User: A proline in a loop of this bacterial DUF2000 domain-containing protein lies in the middle of a site for a nanobody. How does the starting design meet it?

Target: MEKKCVIVIDSELPTGLIANTAAVLALTLGNRIKDIIGPNVIDGDGNIHEGITTIPFPILKSKEVNIKELRNIIGSEYPDLYLVDFSNAAQTTKNYDDYTHKIAQYTTNELKYLGIAVYGDKKKINKLTGNLPLLR

Starting nanobody: QVQLQESGGGLVQAGGSLRLSCTTSGFTGIIEHMSWFRQAPGEEREFVGRILLASGSARYADSVKGRFTISRDNAKNTFYLQMNSLKTEDTAVYYCAARDSDSPELYWGQGTQVTVSS

The two are predicted to dock like this:
Amino acid sequence: MEKKCVIVIDSELPTGLIANTAAVLALTLGNRIKDIIGPNVIDGDGNIHEGITTIPFPILKSKEVNIKELRNIIGSEYPDLYLVDFSNAAQTTKNYDDYTHKIAQYTTNELKYLGIAVYGDKKKINKLTGNLPLLR
Amino acid sequence: QVQLQESGGGLVQAGGSLRLSCTTSGFTGIIEHMSWFRQAPGEEREFVGRILLASGSARYADSVKGRFTISRDNAKNTFYLQMNSLKTEDTAVYYCAARDSDSPELYWGQGTQVTVSS
């Protein structure tokens, strides 16, 4: 069964928040997905470069309300897909303790989602996200 | 070592009921959700239902909604799928699966056969 990863980000965010959201989501994926980082590589001068992701991380754009809907569908009907989200509860806090307390004050629907990452079966991910454009 | 073990499958007449069990052991993290899937011959594995452990909230595929119920027995590390008003199209191998806090992949049981005869 072939695996795929996509990141979906709110296209109306400022560039810095888009970049930070993608980085935070990718960090969780890099920690959790087995064998995602390839070996170190050597260039034509013999210099060693640190290994990077072995899989593509296409970044798709959508709007917050559509990201929330997609997040809810995945969480309720696709338990076999791995879902990571980044929301206003995380974005507006400076440390993990504050984040933990703030997110507990919201229902899932009350959160404002800056982005999500989804990993798993390629066919299911294409069905859910295949109509979304790349973030340019 | 994480293990999920299904039991309770078998042959049942249409309109009948059957209760599947899924016993879990060996989880090192917190189990976030348990789910049931099924697979008929020549078909892809199909979502049946899911229960969130923290809230007890359950969701079901439209094809089984109102007929199937997921429940848990916290004392026995066991989850159930109660299947009522069974139809011949419910014939499949039924799998339980779990997500814990430490893995992006589900842990799967080996499956139990359910056969609904007309």
């Amino acid at each position: 069964m072939e695996k795929k990863c996509v990141i979906v980000i709110d296209s109306e965010l400022p560039t810095g928040l888009i970049a930070n959201t993608a980085a935070v989501l990718a960090l969780t994926l890099g920690n959790r997905i087995k064998d995602i980082i390839g070996p170190n590589v050597i260039d034509g001068d013999g210099n060693i470069h640190e290994g990077i992701t072995t899989i593509p991380f296409p970044i798709l754009k959508s709007k917050e309300v559509n990201i929330k809907e997609l997040r809810n569908i995945i969480g309720s009907e696709y338990p076999d897909l791995y879902l990571v989200d980044f929301s206003n509860a995380a974005q507006t806090t400076k440390n993990y303790d504050d984040y933990t307390h703030k997110i507990a004050q919201y229902t899932t629907n009350e959160l404002k989602y800056l982005g999500i990452a989804v990993y798993g079966d390629k066919k299911k991910i294409n069905k859910l996200t295949g109509n979304l454009p790349l973030l340019r | 070592q994480v293990q999920l073990q299904e039991s309770g499958g078998g042959l049942v007449q249409a309109g009948g009921s059957l209760r599947l069990s899924c016993t879990t052991s060996g989880f090192t993290g917190i189990i976030e959700h348990m789910s049931w899937f099924r697979q008929a011959p020549g078909e892809e594995r199909e979502f049946v239902g899911r229960i969130l452990l923290a809230s007890g909230s359950a969701r079901y595929a439209d094809s089984v909604k109102g007929r199937f119920t997921i429940s848990r027995d916290n004392a026995k590390n066991t989850f159930y799928l109660q299947m009522n008003s069974l139809k011949t199209e419910d014939t499949a191998v039924y799998y339980c699966a779990a997500r814990d806090s430490d893995s992006p992949e589900l842990y799967w049981g080996q499956g139990t056969q359910v056969t609904v005869s007309s």

Expert: That proline is the target's P79, counting sequentially along each chain rather than by an antibody scheme. All structures and outcomes here are computed predictions, not laboratory measurements.

The binder surrounds P79 with H33 and S35 from CDR1, F37 and F47 from the framework, R50 from CDR2 and L106 from CDR3. Its R50, R59 and R99 make hydrogen bonds along the target's stretch from G75 to L81, and its P104 rests against the target's R32, I33 and Y82. Salt bridges join binder E44 to target K123 and binder E105 to target K3. Each variant is compared with the parent, the best design so far.

User: What does R99N do in the binder's CDR3?

Expert: R99N brings a large predicted loss. The arginine hydrogen-bonds to the target's backbone at P79 and L81 and lies against Y82, whereas the asparagine variant cannot be placed reliably on the target. Asparagine can also donate hydrogen bonds, but is probably too short to reach that backbone.

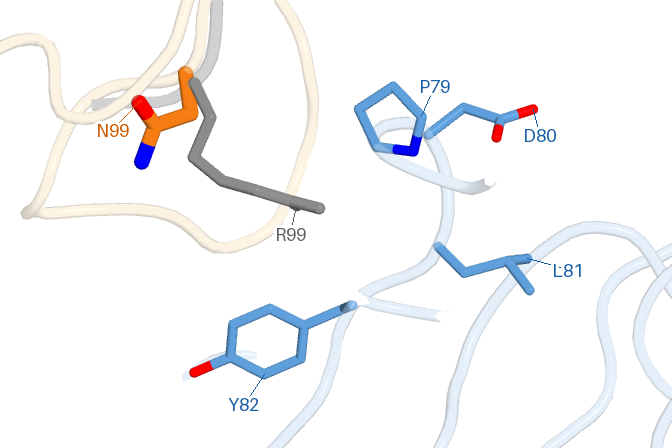
R99N laid onto the parent's pose, with the old side chain in gray, the new one in orange and target residues P79, D80, L81 and Y82 in blue. In every panel, a dashed line is a polar contact in that particular model; the discussion ignores those that don't recur across predictions.

User: And the same substitution in CDR2, R59N?

Expert: R59N is predicted to be tolerated, with no clear difference from the parent. Arginine touches and hydrogen-bonds to the target's S76; asparagine touches it too and bonds to its backbone. One polar contact seems to stand in for another, and the parent keeps R59.

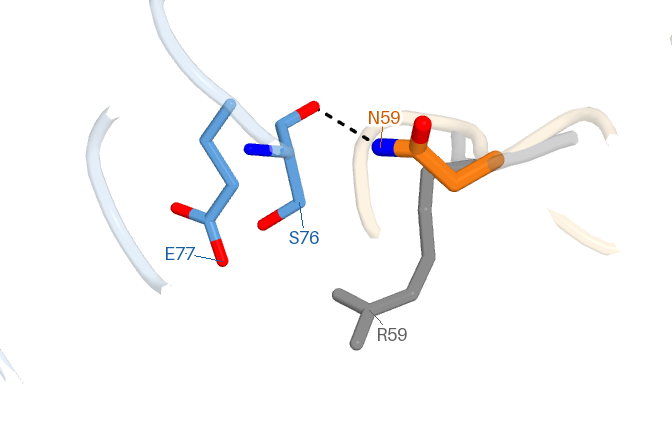
R59N beside the target's S76 and E77.

User: What about R59H?

Expert: Predicted affinity increases with R59H. Where arginine engages only the target's S76, histidine lies against both S76 and E77, and the hydrogen bond moves to E77. Its compact ring may fit this helical patch while presenting a donor to the glutamate. This variant becomes the parent.

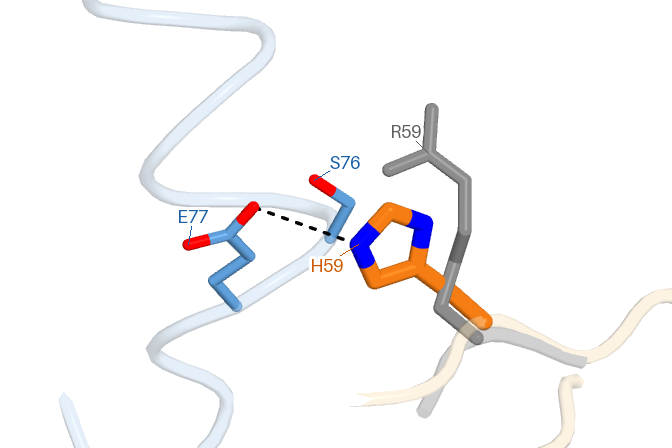
R59H with target residues S76 and E77.

User: How does S35W in CDR1 fare?

Expert: S35W is predicted to be very damaging. The small serine sits against the target's P79. Tryptophan still touches P79 and adds a hydrogen bond to the S76 backbone, but the binder shifts: its H33 and F47 leave P79, and its F37 leaves the target's D80. The bulky indole probably crowds the space around the proline, costing more than the new bond returns.

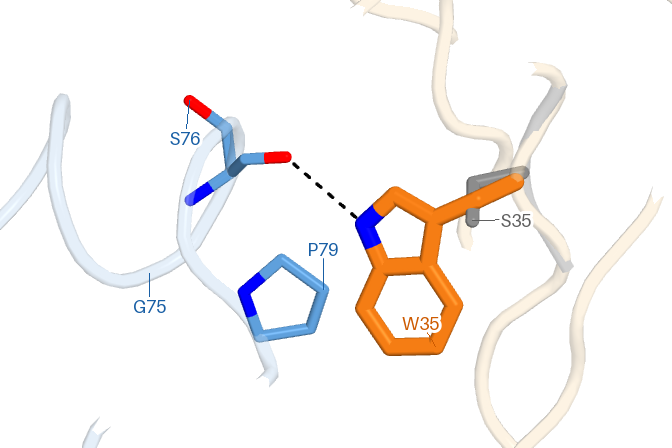
S35W near the target's G75, S76 and P79, with the parent laid onto the new pose.

User: Back in CDR2, what follows from H59Q?

Expert: Predicted affinity decreases sharply with H59Q. In place of histidine's contacts with the target's S76 and E77, there is no dependable binding arrangement to inspect. Glutamine can form similar hydrogen bonds, so the ring's shape or rigidity may matter as well. H59 stays.

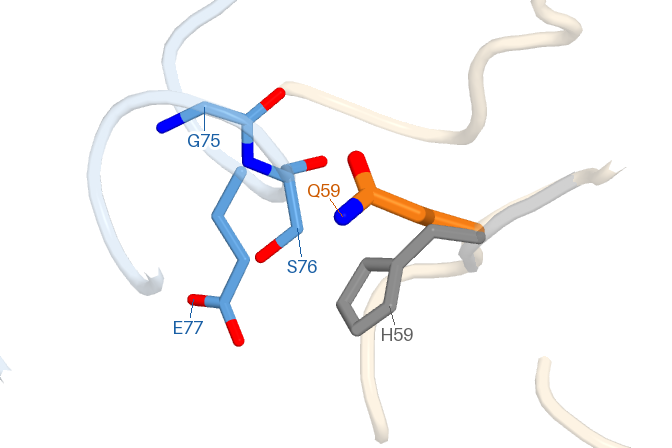
H59Q laid onto the parent's pose, beside the target's G75, S76 and E77.

User: What does S101T do in CDR3?

Expert: S101T leaves predicted affinity essentially unchanged. Both serine and threonine hydrogen-bond to the target's R32 through their own backbone, which likely explains why an extra methyl group matters little. The change is not carried forward.

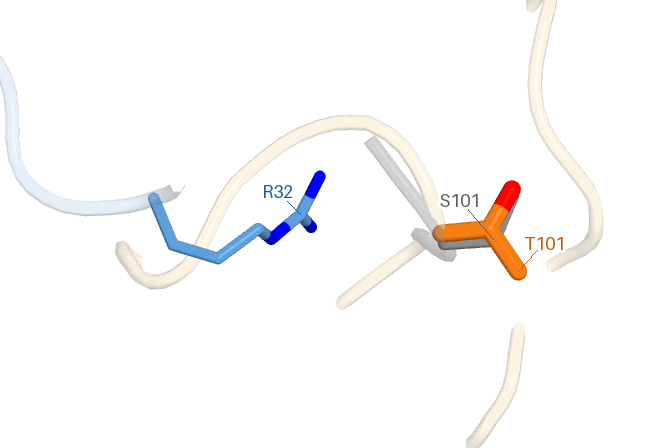
S101T next to the target's R32.

User: And S101A?

Expert: S101A is also predicted to be neutral. The backbone bond to the target's R32 survives, suggesting that the serine hydroxyl is dispensable. The binder's P104 picks up a contact with the target's I33 that the current parent lacks, but without evident benefit, so S101 remains.

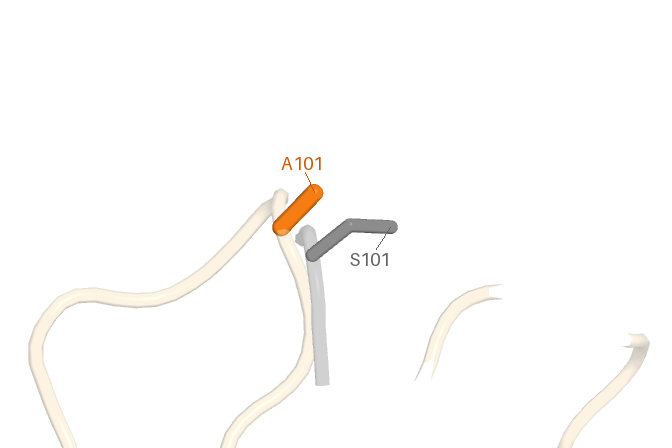
S101A, with no target residue near enough to be drawn.

User: What happens with R50N in CDR2?

Expert: For R50N, the predicted loss is large. Arginine hydrogen-bonds to the backbone of the target's G75 and leans on P79; with asparagine, the binder's placement becomes uncertain. A long side chain may be needed to serve both spots at once.

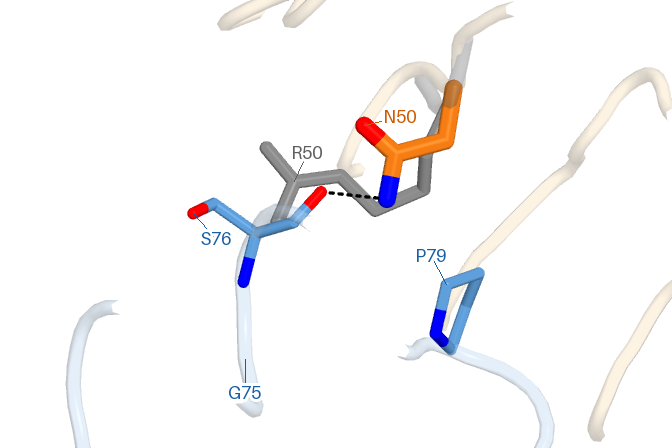
R50N with the target's G75, S76 and P79.

User: How about R50H at that position?

Expert: R50H is predicted to be damaging, though less severely. Histidine keeps arginine's contacts with the target's G75 backbone and P79, and also touches S76 and bonds to its backbone. However, the binder's H59 loses both its hydrogen bond and its packing with the target's E77. That neighbouring cost may outweigh the local additions, and R50 stays.

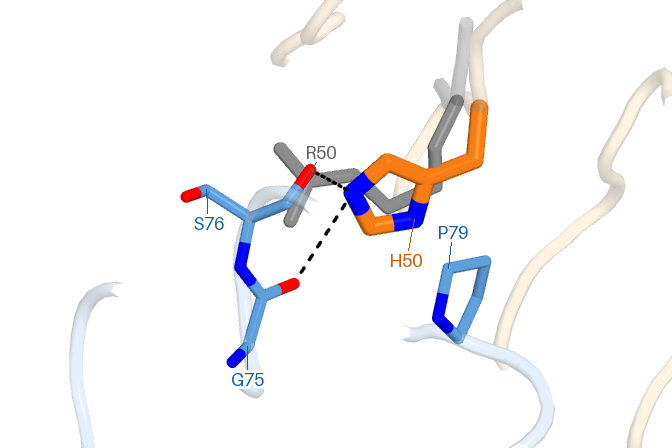
R50H among target residues G75, S76 and P79.

User: What is the effect of P104V in CDR3?

Expert: P104V gives a predicted gain. In the parent, proline touches the target's R32 and Y82; valine keeps these and also reaches I33 and Y119. A branched, nonpolar side chain plausibly suits this patch of tyrosine rings, isoleucine and the aliphatic stem of arginine, and removing proline may also let the loop adjust. The parent now carries H59 and V104.

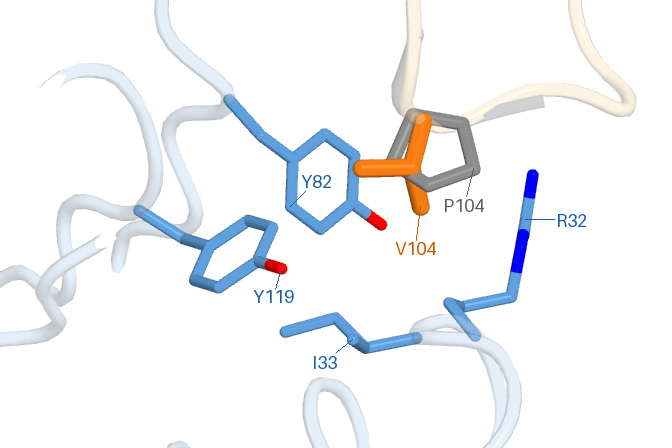
P104V with the target's R32, I33, Y82 and Y119.

User: On that parent, what does R99S do?

Expert: Predicted affinity decreases steeply with R99S. In this parent, the CDR3 arginine still bonds to the target's backbone at P79 and L81, while the serine variant has no trustworthy modelled position. Its hydroxyl presumably falls well short of the loop.

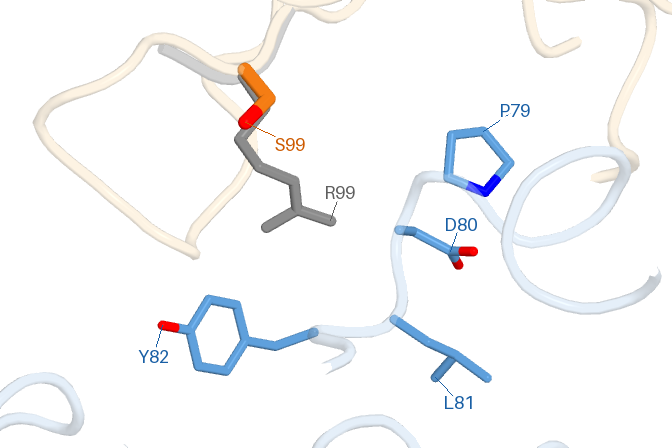
R99S laid onto the parent's pose, near the target's P79, D80, L81 and Y82.

User: And V104M?

Expert: V104M causes a large predicted loss. Valine fits against the target's R32, I33, Y82 and Y119, but methionine yields no convincing complex. Being nonpolar is apparently not enough, and the longer, more flexible chain may fit this patch poorly. V104 is retained.

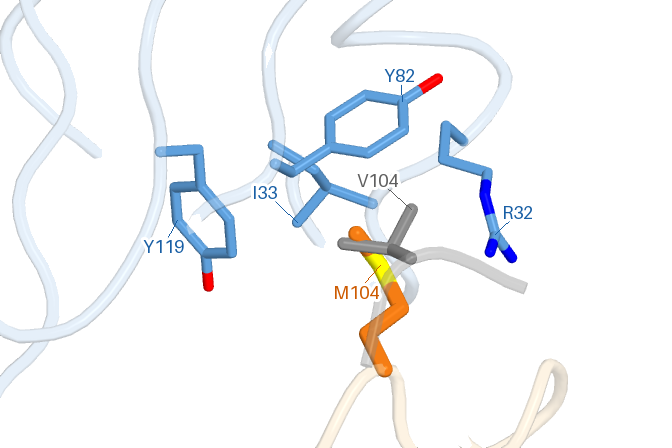
V104M beside target residues R32, I33, Y82 and Y119.

User: How does R99N fare with H59 and V104 in place?

Expert: R99N is again predicted to be highly damaging. Arginine's bonds to the backbone of the target's P79 and L81 give way to an unresolved interface. The changes elsewhere do not appear to compensate for the shorter side chain.

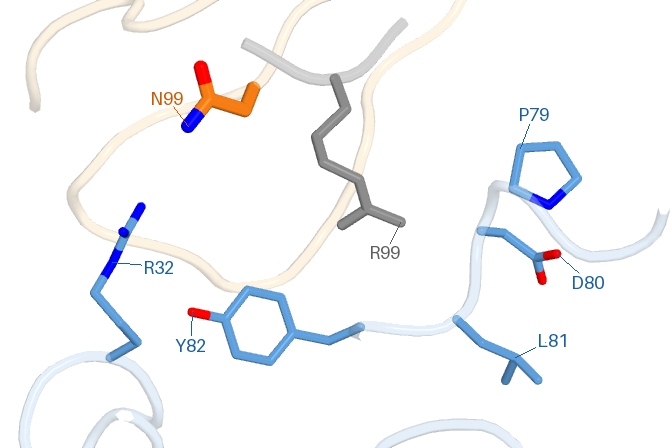
R99N with the target's R32, P79, D80, L81 and Y82.

User: What about D102Q, also in CDR3?

Expert: D102Q is predicted to be tolerated, without a gain. Aspartate and glutamine each only graze the target's R32, so the negative charge seems to contribute little. The binder's R50, which touches the target's S76 in this parent, loses that contact at no apparent cost. The parent keeps D102.

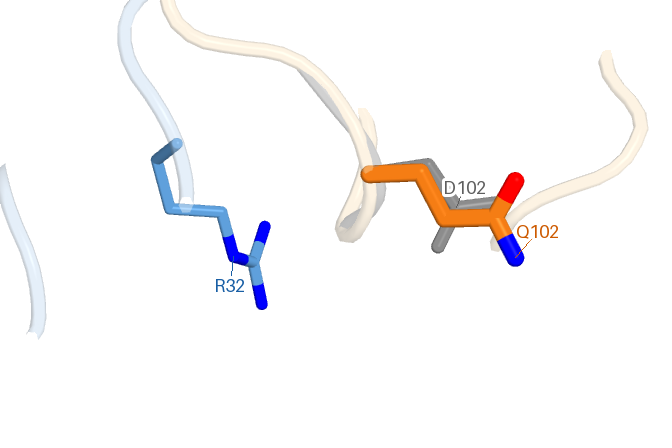
D102Q near the target's R32.

User: What does R99Y do?

Expert: A large predicted loss follows from R99Y. Tyrosine replaces the arginine that bonds to the target's P79 and L81 backbone, and no reliable pose emerges. Size alone therefore seems insufficient: a rigid ring with a hydroxyl probably cannot mimic a flexible chain tipped with hydrogen-bond donors.

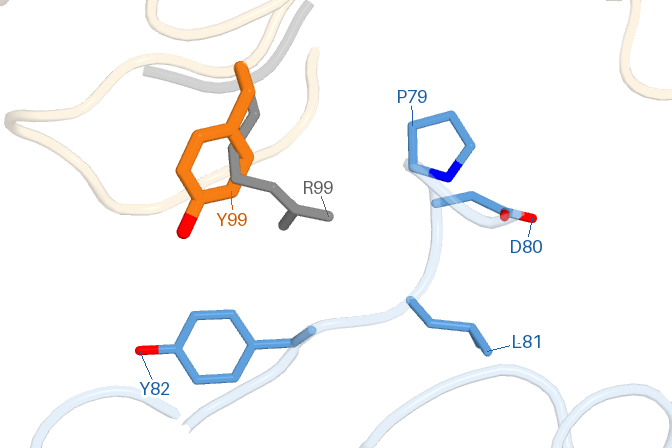
R99Y laid onto the parent's pose, beside the target's P79, D80, L81 and Y82.

User: And R50N, now that the parent has V104?

Expert: Predicted affinity decreases with R50N, by less than on the earlier parent. Asparagine still touches the target's P79, but bonds to the backbone of S76 instead of G75, and the binder's H59 loses its hold on the target's E77. R50H has the same side effect, which suggests that arginine helps keep H59 and E77 aligned. R50 is kept.

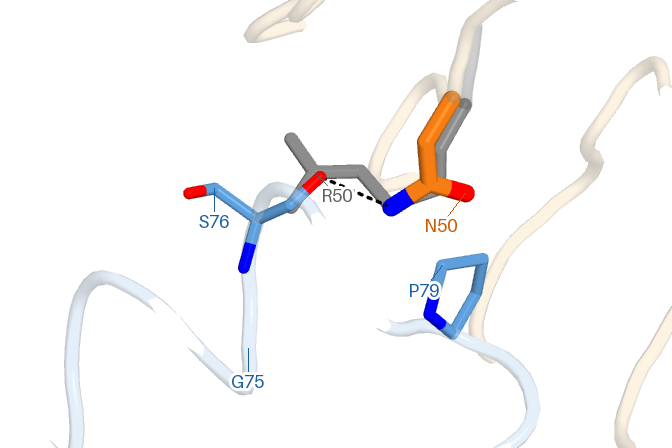
R50N next to target residues G75, S76 and P79.

User: How does V104E in CDR3 turn out?

Expert: With V104E, there is a large predicted loss. Valine nestles against the target's R32, I33, Y82 and Y119, whereas the glutamate variant's position on the target is too uncertain to read contacts from. Although R32 offers an opposite charge, a longer side chain ending in a carboxylate is probably a poor match for the largely nonpolar surface beside it. The parent keeps V104.

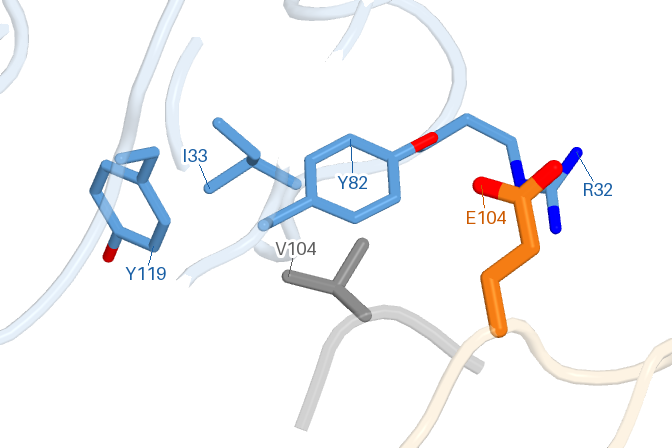
V104E laid onto the parent's pose, with the target's R32, I33, Y82 and Y119.

User: What comes of H59L in CDR2?

Expert: H59L is predicted to be strongly damaging. Leucine keeps histidine's contact with the target's S76 but neither touches nor bonds to E77. The binder's R50 also loses its bond to the target's G75 backbone and its contact with S76. A nonpolar side chain likely suits this polar patch poorly, and the two CDR2 positions again appear to depend on each other.

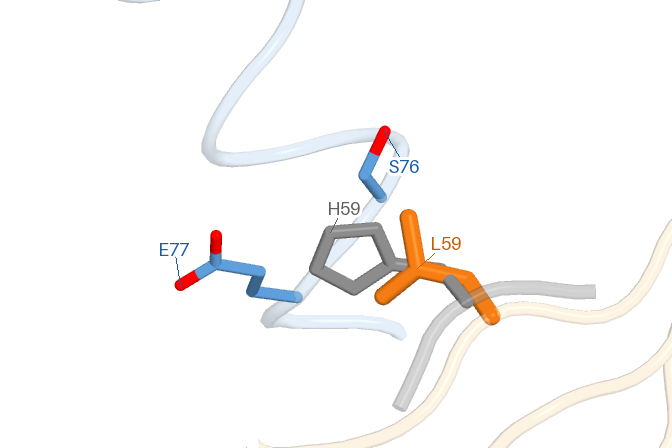
H59L with the target's S76 and E77.

User: Where does that leave the design?

Expert: The best design overall carries R59H and P104V, which together give a large predicted gain over the start and a confidently modelled interface.

Final nanobody: QVQLQESGGGLVQAGGSLRLSCTTSGFTGIIEHMSWFRQAPGEEREFVGRILLASGSAHYADSVKGRFTISRDNAKNTFYLQMNSLKTEDTAVYYCAARDSDSVELYWGQGTQVTVSS

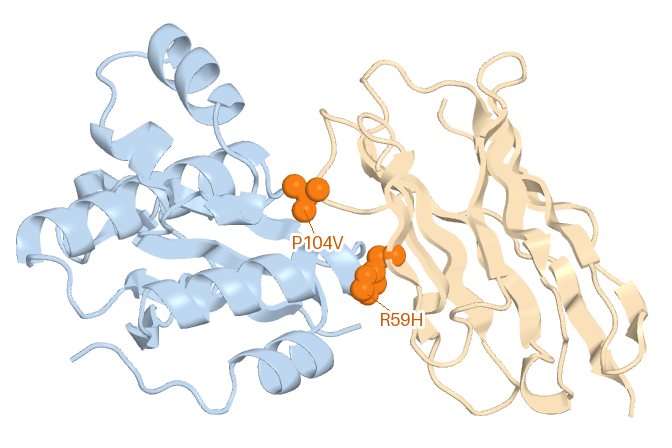
The whole final complex, with the target in pale blue, the binder in pale orange and the changed side chains, H59 and V104, as orange spheres.

User: What does this target want from a binder?

Expert: The predictions favor a close fit around the target's P79, supplied by the binder's H33, S35, F37, F47, R50 and L106. Position 35 is probably best kept small, since tryptophan there displaces its neighbours from the proline.

They also favor arginine at binder positions 99 and 50, where it reaches the target's backbone on either side of that proline. Asparagine, serine and tyrosine at 99 all bring large predicted losses, and asparagine and histidine at 50 are predicted to be damaging even when they form hydrogen bonds of their own.

At binder position 59, histidine is preferred, apparently because it engages the target's E77 as well as S76. Arginine and asparagine are workable, while glutamine and leucine are ones to avoid. At 104, the predictions favor compact, nonpolar valine against the target's R32, I33, Y82 and Y119, and disfavor longer methionine and charged glutamate.

Binder positions 101 and 102 accept the changes tried, consistent with a backbone contact at one and a glancing contact at the other. The salt bridges from the binder's E44 and E105 persist, but no variant tests their worth. Above all, the predictions favor side chains that add contacts while leaving those of their neighbours intact.